Side-chain swaps in a minibinder against a RING-type ubiquitin transferase

The binder covers a surface of cysteine-rich loops, short strands and a helix on a RING-type E3 ubiquitin transferase from Guillardia theta. Exposed hydrophobic side chains lie across this surface, with charged residues at its margins.

The target sequence is: MSYERLLELDNSVKKLGLKAHQLERLSNIAKRLRDLEGRKEGDCCICLEKVEANLEGWQLPCRHFFHEGCIRPWLRTNTCCPFCRACLTRI

The starting binder, of 64 residues in three helices, is: SKELEEFVERADKIYDRLAKSGLPIEHVLEIAKFSINKAKGSKRKVLEEIYKEVLSIYEEILNN

A model of the two together, with the target as the first chain:
Amino acid sequence: MSYERLLELDNSVKKLGLKAHQLERLSNIAKRLRDLEGRKEGDCCICLEKVEANLEGWQLPCRHFFHEGCIRPWLRTNTCCPFCRACLTRI
Amino acid sequence: SKELEEFVERADKIYDRLAKSGLPIEHVLEIAKFSINKAKGSKRKVLEEIYKEVLSIYEEILNN
């Protein structure tokens, strides 16, 4: 592996979050879980305010809840649930 | 105020769960940075104190 290739990987890791298509799949999963789980409220572990899943909340496949406005910025630079670190790249 | 007291209680519960989950301190610090960015006023000050506390623990570990 060349030095230039190592630099490309290093820069990529520093910027990596979920890709756009991964975020779209996650959004669709959150919509379906909203209907199936019946959960109405939880605490967002990012902003520490209550989240209503049926309004603006995203329930991740690991079942933790977040406001969309909180979890989207997190996922631009992270690939895991903030609360339990469940991997979100394989969805 | 009552709203602030409830916020502090939620913060205590969440950070207690994070500590018990065995998450890397760097991960907890990153969560705290995102929380501070979203918060305003007295709630932000509470989060800034939590951040300082977690950072102090992390620096202690690095020095040993």

Binder helix 1 runs over the target's Leu48 and Phe83, while helix 2 lies against the target's Pro73, Trp74 and Pro82. Binder Arg10 and Lys43 both form salt bridges with target Glu49. All structures and outcomes here come from computation, not laboratory measurement. Each variant is made from, and compared with, the best design so far, called the current lead.

His27Phe/Ile31Val is flagged as a predicted gain in affinity. On helix 2, Phe27 gives up the histidine's hydrogen bond to the backbone of target Pro82, but keeps its contacts with target Trp74, Pro82 and Arg85 and adds Cys80. The smaller Val31 still meets target Trp74 and Pro82, and binder Phe34 now reaches target Ile46. A nonpolar ring plausibly suits this largely hydrophobic patch, although the two swaps cannot be credited separately. Both are carried forward.

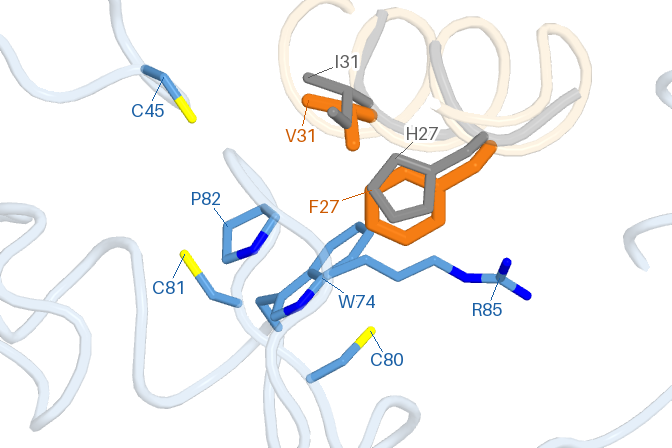
His27Phe/Ile31Val near target Trp74, Cys80, Pro82 and Arg85, with the old binder laid onto the new pose, old side chains gray, new ones orange and target residues blue. Here and below, any dashes link polar atoms that lie close in one sampled model; the discussion ignores those that don't recur across predictions.

In modelled binding, Arg10Lys/Phe34Leu falls far short of the current lead. Lys10, on helix 1, keeps the hydrogen bond to the backbone of target Leu48, but its salt bridge moves from target Glu49 to Asp43. Leu34, on helix 2, holds target Ile46 and Trp74 but loses Pro73. Both swaps preserve chemical class, which suggests that reach or shape matters at one or both sites.

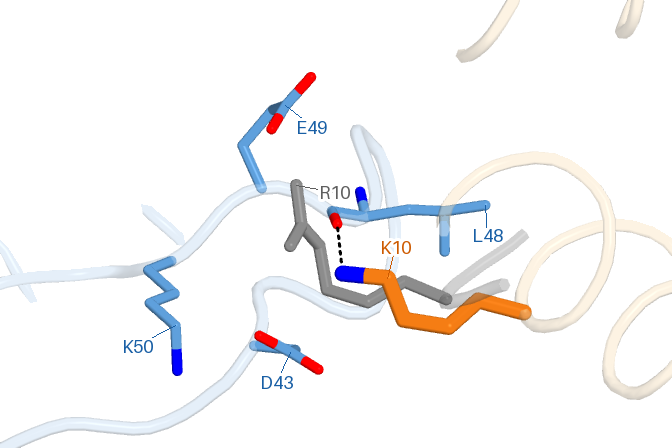
Arg10Lys with target Asp43, Leu48, Glu49 and Lys50.

If tested, Phe27Met/Glu30Ser is expected to finish far behind the current lead. Met27 retains target Pro82 and Arg85 but lets go of Trp74 and Cys80, perhaps because a flexible chain cannot replace the ring's broad face. One turn along helix 2, Ser30 still touches target Trp74 but loses the glutamate's salt bridge to target Lys15.

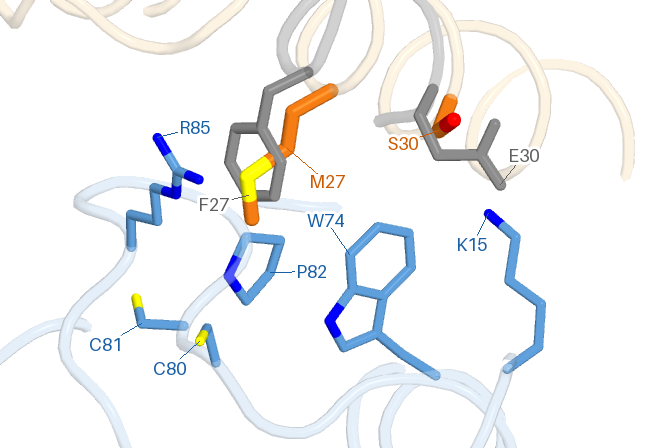
Phe27Met/Glu30Ser with target Lys15, Trp74, Cys80, Pro82 and Arg85.

For Leu18Met/Ser21Lys/Lys33Ile/Lys38Arg, the computed verdict is an improved binder. At the end of helix 1, Met18 stays on target Phe83, and Lys21 reaches target Phe83 and Cys84 where serine made no steady contact. On helix 2, Ile33 remains against target Leu7 but drops hydrogen bonds to its backbone and to target Asn11. Arg38 keeps the hydrogen bond to the backbone of target Gly69 while losing target Ile46 and Cys70. Fuller cover of Phe83 by the lysine's long aliphatic stem may contribute, though no swap is isolated. All four enter the current lead.

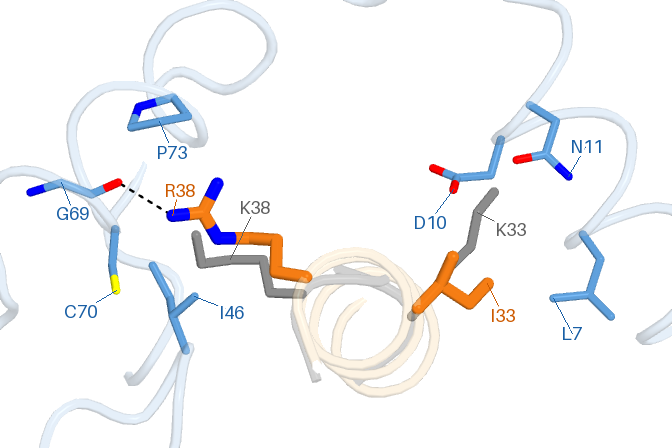
Lys38Arg and Lys33Ile with target Leu7, Asn11, Ile46, Gly69 and Cys70.

With Ala11Trp/Phe34Met/Lys43Ile/Tyr51Val, the predicted outcome is a steep decline in binding. The variant cannot be placed reliably on the target, so only the former contacts offer clues. Binder Phe34 covered target Ile46, Pro73 and Trp74, and an isoleucine at 43 on helix 3 cannot sustain the salt bridge to target Glu49. Tryptophan may also crowd position 11, where alanine just grazed target Leu48.

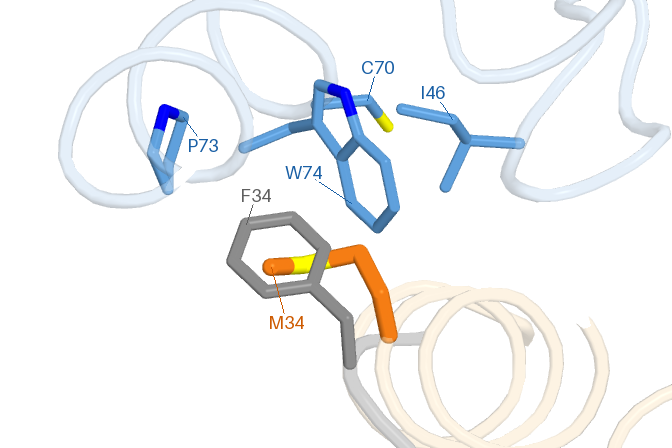
Phe34Met with target Ile46, Cys70, Pro73 and Trp74.

In this binder, Phe7Leu/Met18Ile/Pro24Glu/Lys43Met is predicted to reduce binding sharply. No dependable arrangement of the complex emerges. The swaps remove the ring that lay over target Leu48 and Glu49 and a positive charge paired with Glu49. They also alter the side chain on target Phe83 and the loop proline beside target Arg85, so the loss could have several sources.

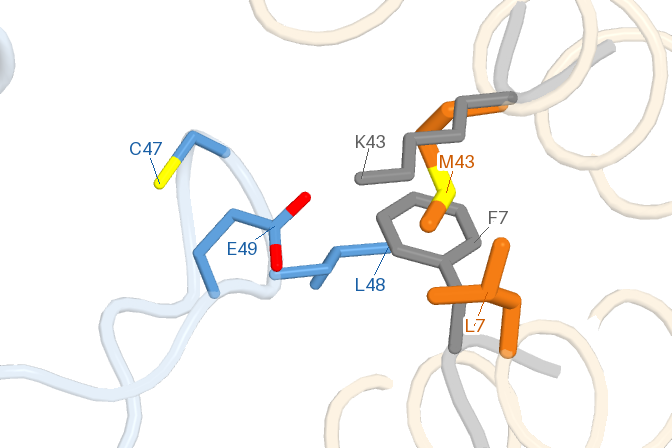
Phe7Leu and Lys43Met with target Cys47, Leu48 and Glu49, the variant laid onto the earlier design's pose.

Arg10Val/Leu29Phe/Glu30Asp/Ile33Val is flagged as a large predicted loss of affinity. Val10 touches target Asp43 and Leu48, but can supply neither the salt bridge to Glu49 nor the hydrogen bond to the Leu48 backbone. Asp30 loses target Lys15 and Trp74, while Phe29 leans more fully on target Leu6 and Val33 stays on target Leu7. Both variants that replace binder Arg10 lose its Glu49 pairing, making that a plausible shared cause.

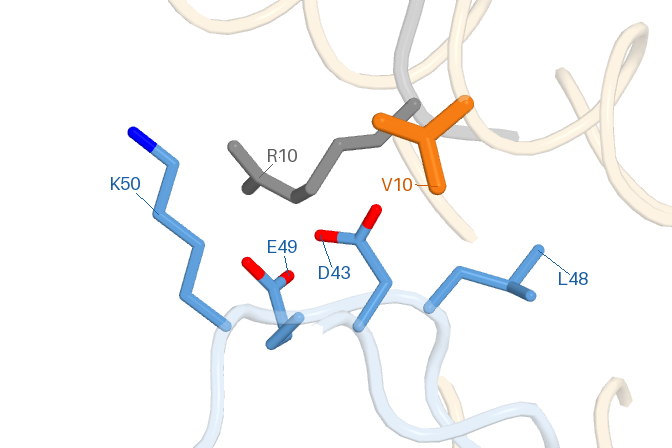
Arg10Val with target Asp43, Leu48, Glu49 and Lys50.

The modelled binding of Phe7Tyr/Glu30Asp parallels that of the current lead, which is retained. On helix 1, Tyr7 preserves the ring's contacts with target Leu48 and Glu49 and adds a hydrogen bond to the backbone of target Cys47. The shorter Asp30 again loses target Lys15 and Trp74. Either these effects offset each other or both are small, and Asp30 alone seems unlikely to explain the previous variant's fall.

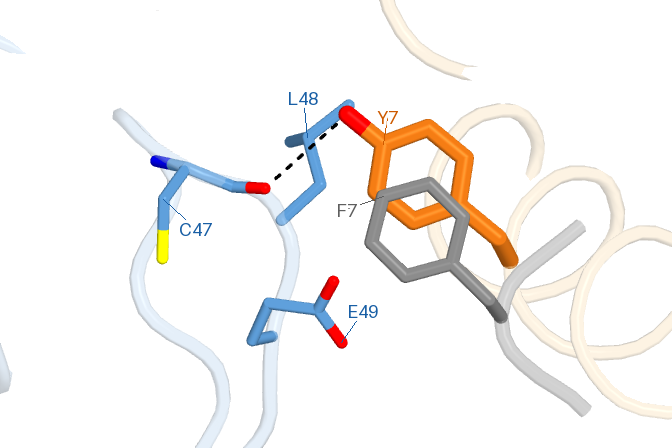
Phe7Tyr with target Cys47, Leu48 and Glu49.

An assay of Ser35Thr/Leu62Phe is expected to place it behind the current lead. Thr35, on helix 2, keeps the hydrogen bond to the backbone of target Ile46 and adds contacts with Ile46 and Leu48, while binder Leu47 loses target Leu48. Position 62 stays clear of the target. The extra methyl group may disturb a close fit, but the contacts do not settle the cause.

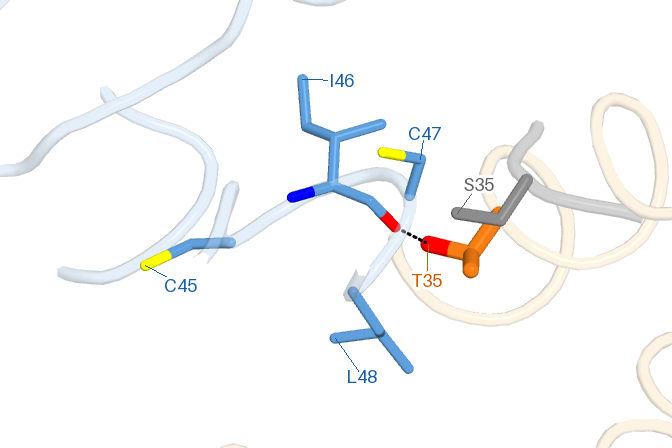
Ser35Thr with target Cys45, Ile46, Cys47 and Leu48.

The computed verdict on Phe27Asp/Glu30Arg/Leu47Lys/Tyr51Lys is a severely impaired binder. Its position on the target is uncertain. Charges replace the nonpolar side chains that met target Trp74 and Pro82, from position 27, and target Leu48, from position 47, and burying them would probably be costly. Arg30 also reverses the charge that paired with target Lys15.

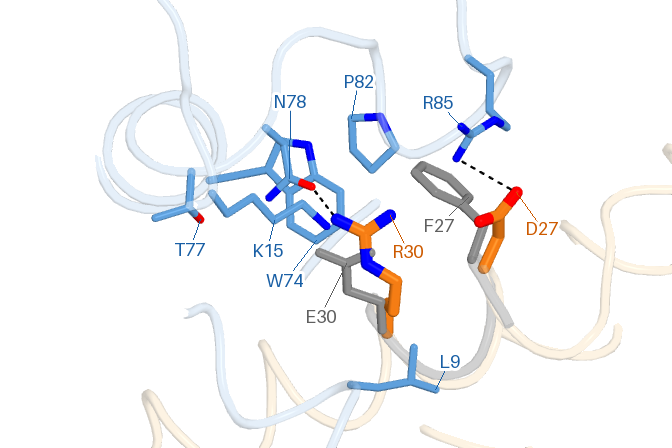
Glu30Arg and Phe27Asp with target Lys15, Trp74, Asn78, Pro82 and Arg85.

Changing the binder by Ala11Phe/Glu30Asp/Glu59Asp/Leu62Lys brings a predicted decline in binding. Phe11 presses more fully on target Leu48, but neighbouring binder Arg10 loses target Asp43 and Lys50. Asp30 keeps the salt bridge to target Lys15 this time, though not the Trp74 contact, and positions 59 and 62 remain outside the interface. As with tryptophan, bulk at position 11 may be hard to accommodate.

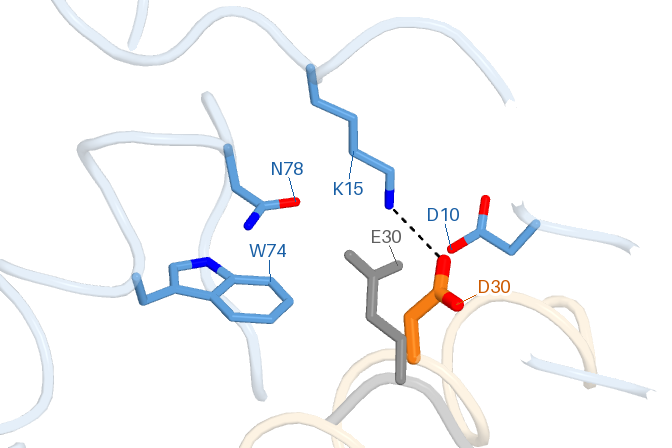
Glu30Asp with target Asp10, Lys15, Trp74 and Asn78.

Glu6Lys/Phe7Tyr/Lys13Arg/Lys21Arg is predicted to leave binding essentially unaltered. Along helix 1, Tyr7 again bonds to the backbone of target Cys47, Arg13 gains a salt bridge to target Asp43, and Arg21 takes over the contacts with target Phe83 and Cys84. Lys6 has no lasting partner on the target. The new polar interactions may only repay the cost of displacing water, and the current lead stands.

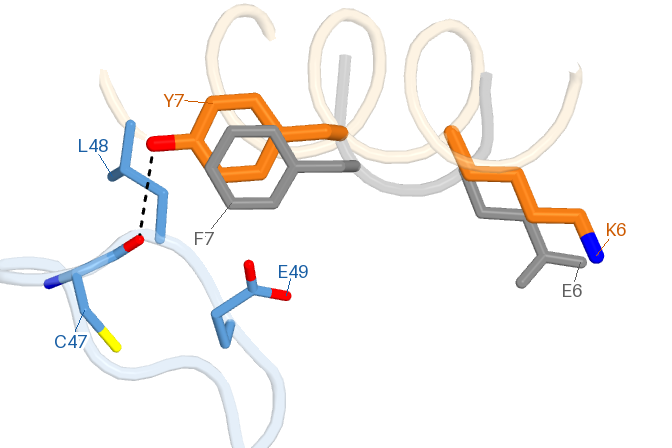
Phe7Tyr and Glu6Lys with target Cys47, Leu48 and Glu49.

Lys13Asp/Arg17Lys/Glu30Pro/Arg38Asn draws a flag for a large predicted drop in affinity. The complex is too uncertain for new contacts to be read. Proline lacks the backbone amide hydrogen that a helix needs, so Pro30 may distort helix 2 where it faces target Trp74. The swaps also shorten the side chains that reached target Phe83, from position 17, and the backbone of target Gly69, from position 38.

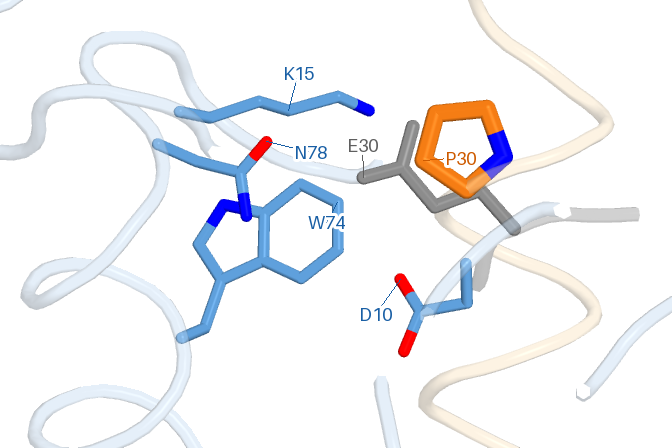
Glu30Pro with target Asp10, Lys15, Trp74 and Asn78.

Phe7Tyr/Asn37Lys matches the current lead in modelled binding and does not replace it. Position 37, on helix 2, makes no steady contact in either form, so this is the cleanest view of Tyr7. Its hydrogen bond to the backbone of target Cys47 reappears without evident benefit, suggesting that either ring serves over target Leu48 and Glu49.

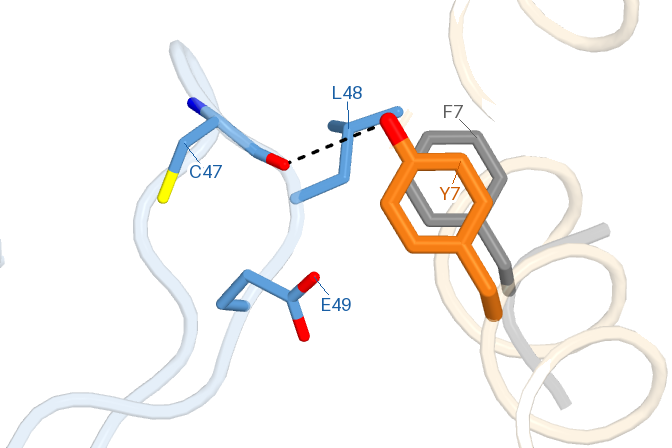
Phe7Tyr beside target Cys47, Leu48 and Glu49.

If tested, Ile14Tyr/Met18Lys/Leu23Ile/Ile33Leu is expected to come out level with the current lead. Tyr14 keeps target Cys45, Leu48 and Phe83, loses Asp43 and bonds to the Cys45 backbone. Lys18 stays on target Phe83 and bonds to the backbone of Pro82. Ile23 still meets target Cys84, and Leu33 adds target Tyr3 to Leu7. The hydrophobic cover survives, which may explain the tolerance, and none of these swaps is kept.

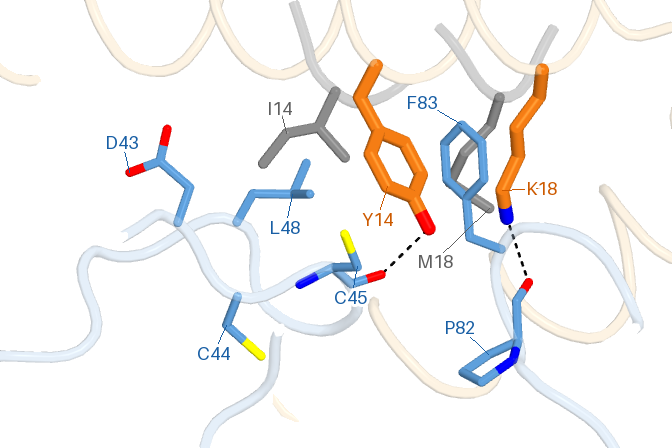
Ile14Tyr and Met18Lys with target Asp43, Cys45, Leu48, Pro82 and Phe83.

For Tyr15Ile/Phe27Met/Ser35Ala/Lys43Glu, the computed verdict is a greatly weakened binder. No binding mode can be assigned with confidence. The variant removes rings that met target Leu48 and Trp74, along with the serine hydroxyl beside the backbone of target Ile46. Glu43 also puts a negative charge where lysine paired with target Glu49, which probably adds repulsion.

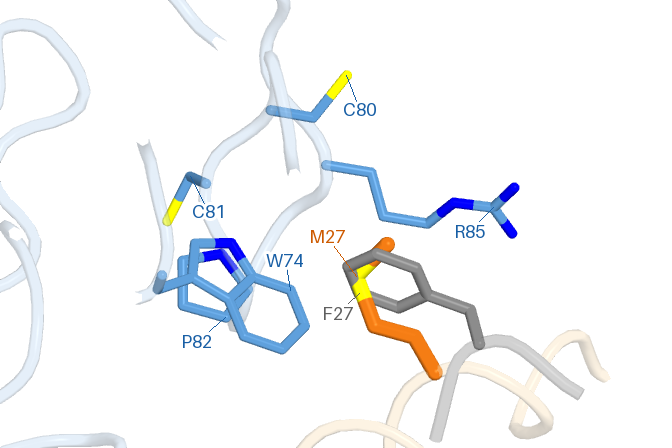
Phe27Met with target Trp74, Cys80, Pro82 and Arg85.

When Pro24Met/Phe27Tyr is introduced, the predicted outcome is a decline in binding. In the loop before helix 2, Met24 loses the proline's contact with target Arg85. Tyr27 retains target Trp74, Pro82 and Arg85, but exchanges the Cys80 contact for a hydrogen bond to the backbone of target Cys81. The hydroxyl may shift the ring, or the loop may miss the rigidity of proline.

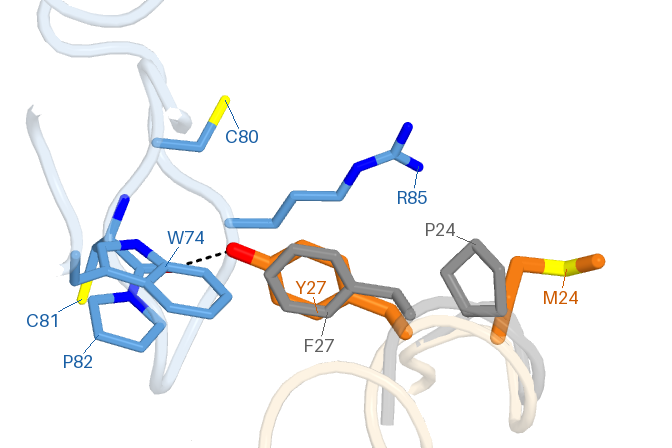
Phe27Tyr and Pro24Met with target Trp74, Cys80, Cys81, Pro82 and Arg85.

In this binder, Phe7Tyr/Lys21Arg/Phe27His/Tyr51Phe is predicted to reduce binding. His27 recovers its hydrogen bond to the backbone of target Pro82 but loses Trp74 and Cys80. Tyr7 lacks its bond to target Cys47 here, Arg21 loses target Cys84, and Phe51 on helix 3 gains target Tyr3 and Leu6. Because Tyr7 and Arg21 were tolerated together earlier, His27 is a likely contributor, although Phe51 cannot be excluded.

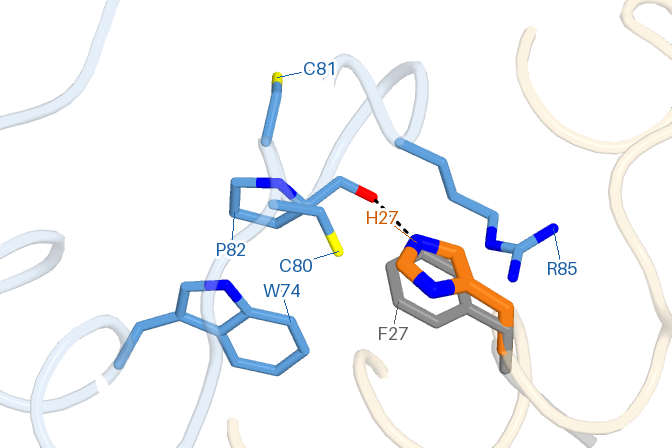
Phe27His with target Trp74, Cys80, Pro82 and Arg85.

The best design overall is Leu18Met/Ser21Lys/His27Phe/Ile31Val/Lys33Ile/Lys38Arg. It has a confidently modelled interface and is predicted to bind far better than the starting binder.

Its sequence is: SKELEEFVERADKIYDRMAKKGLPIEFVLEVAIFSINRAKGSKRKVLEEIYKEVLSIYEEILNN

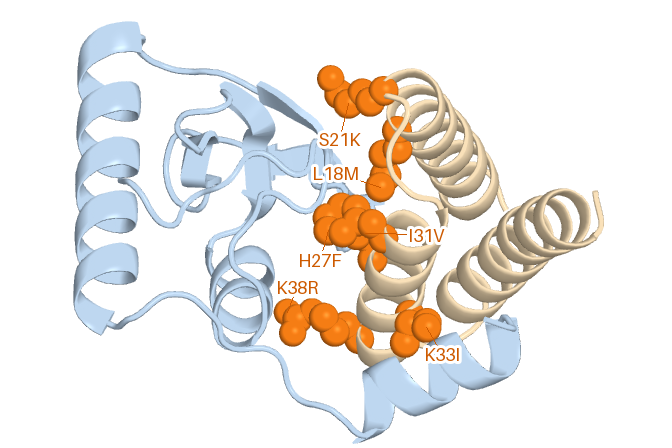
The whole final complex, with the target pale blue, the binder pale orange and side chains that differ from the start shown as orange spheres.

The predictions favor a binder that covers the target's exposed hydrophobic residues, although every variant combines swaps and the role of each position remains an inference. Over target Trp74 and Pro82, they favor phenylalanine at binder position 27, the only residue tried there that also reaches Cys80, supported by Val31 and Phe34. Around target Leu48, they favor phenylalanine or tyrosine at 7 and small residues at 11 and 35, with Ser35 bonding to the Ile46 backbone. Target Phe83 accepts long or bulky side chains from positions 14, 17, 18 and 21, and target Glu49 is best served by Arg10 and Lys43.

The same predictions argue against replacing the rings at binder positions 27 and 34 with flexible or charged side chains, removing the positive charges beside target Glu49, giving up the loop's Pro24, or placing proline within helix 2. An added hydrogen bond or salt bridge is not in itself a predicted gain, and the better designs keep their hydrophobic contacts on Trp74, Leu48 and Phe83 together.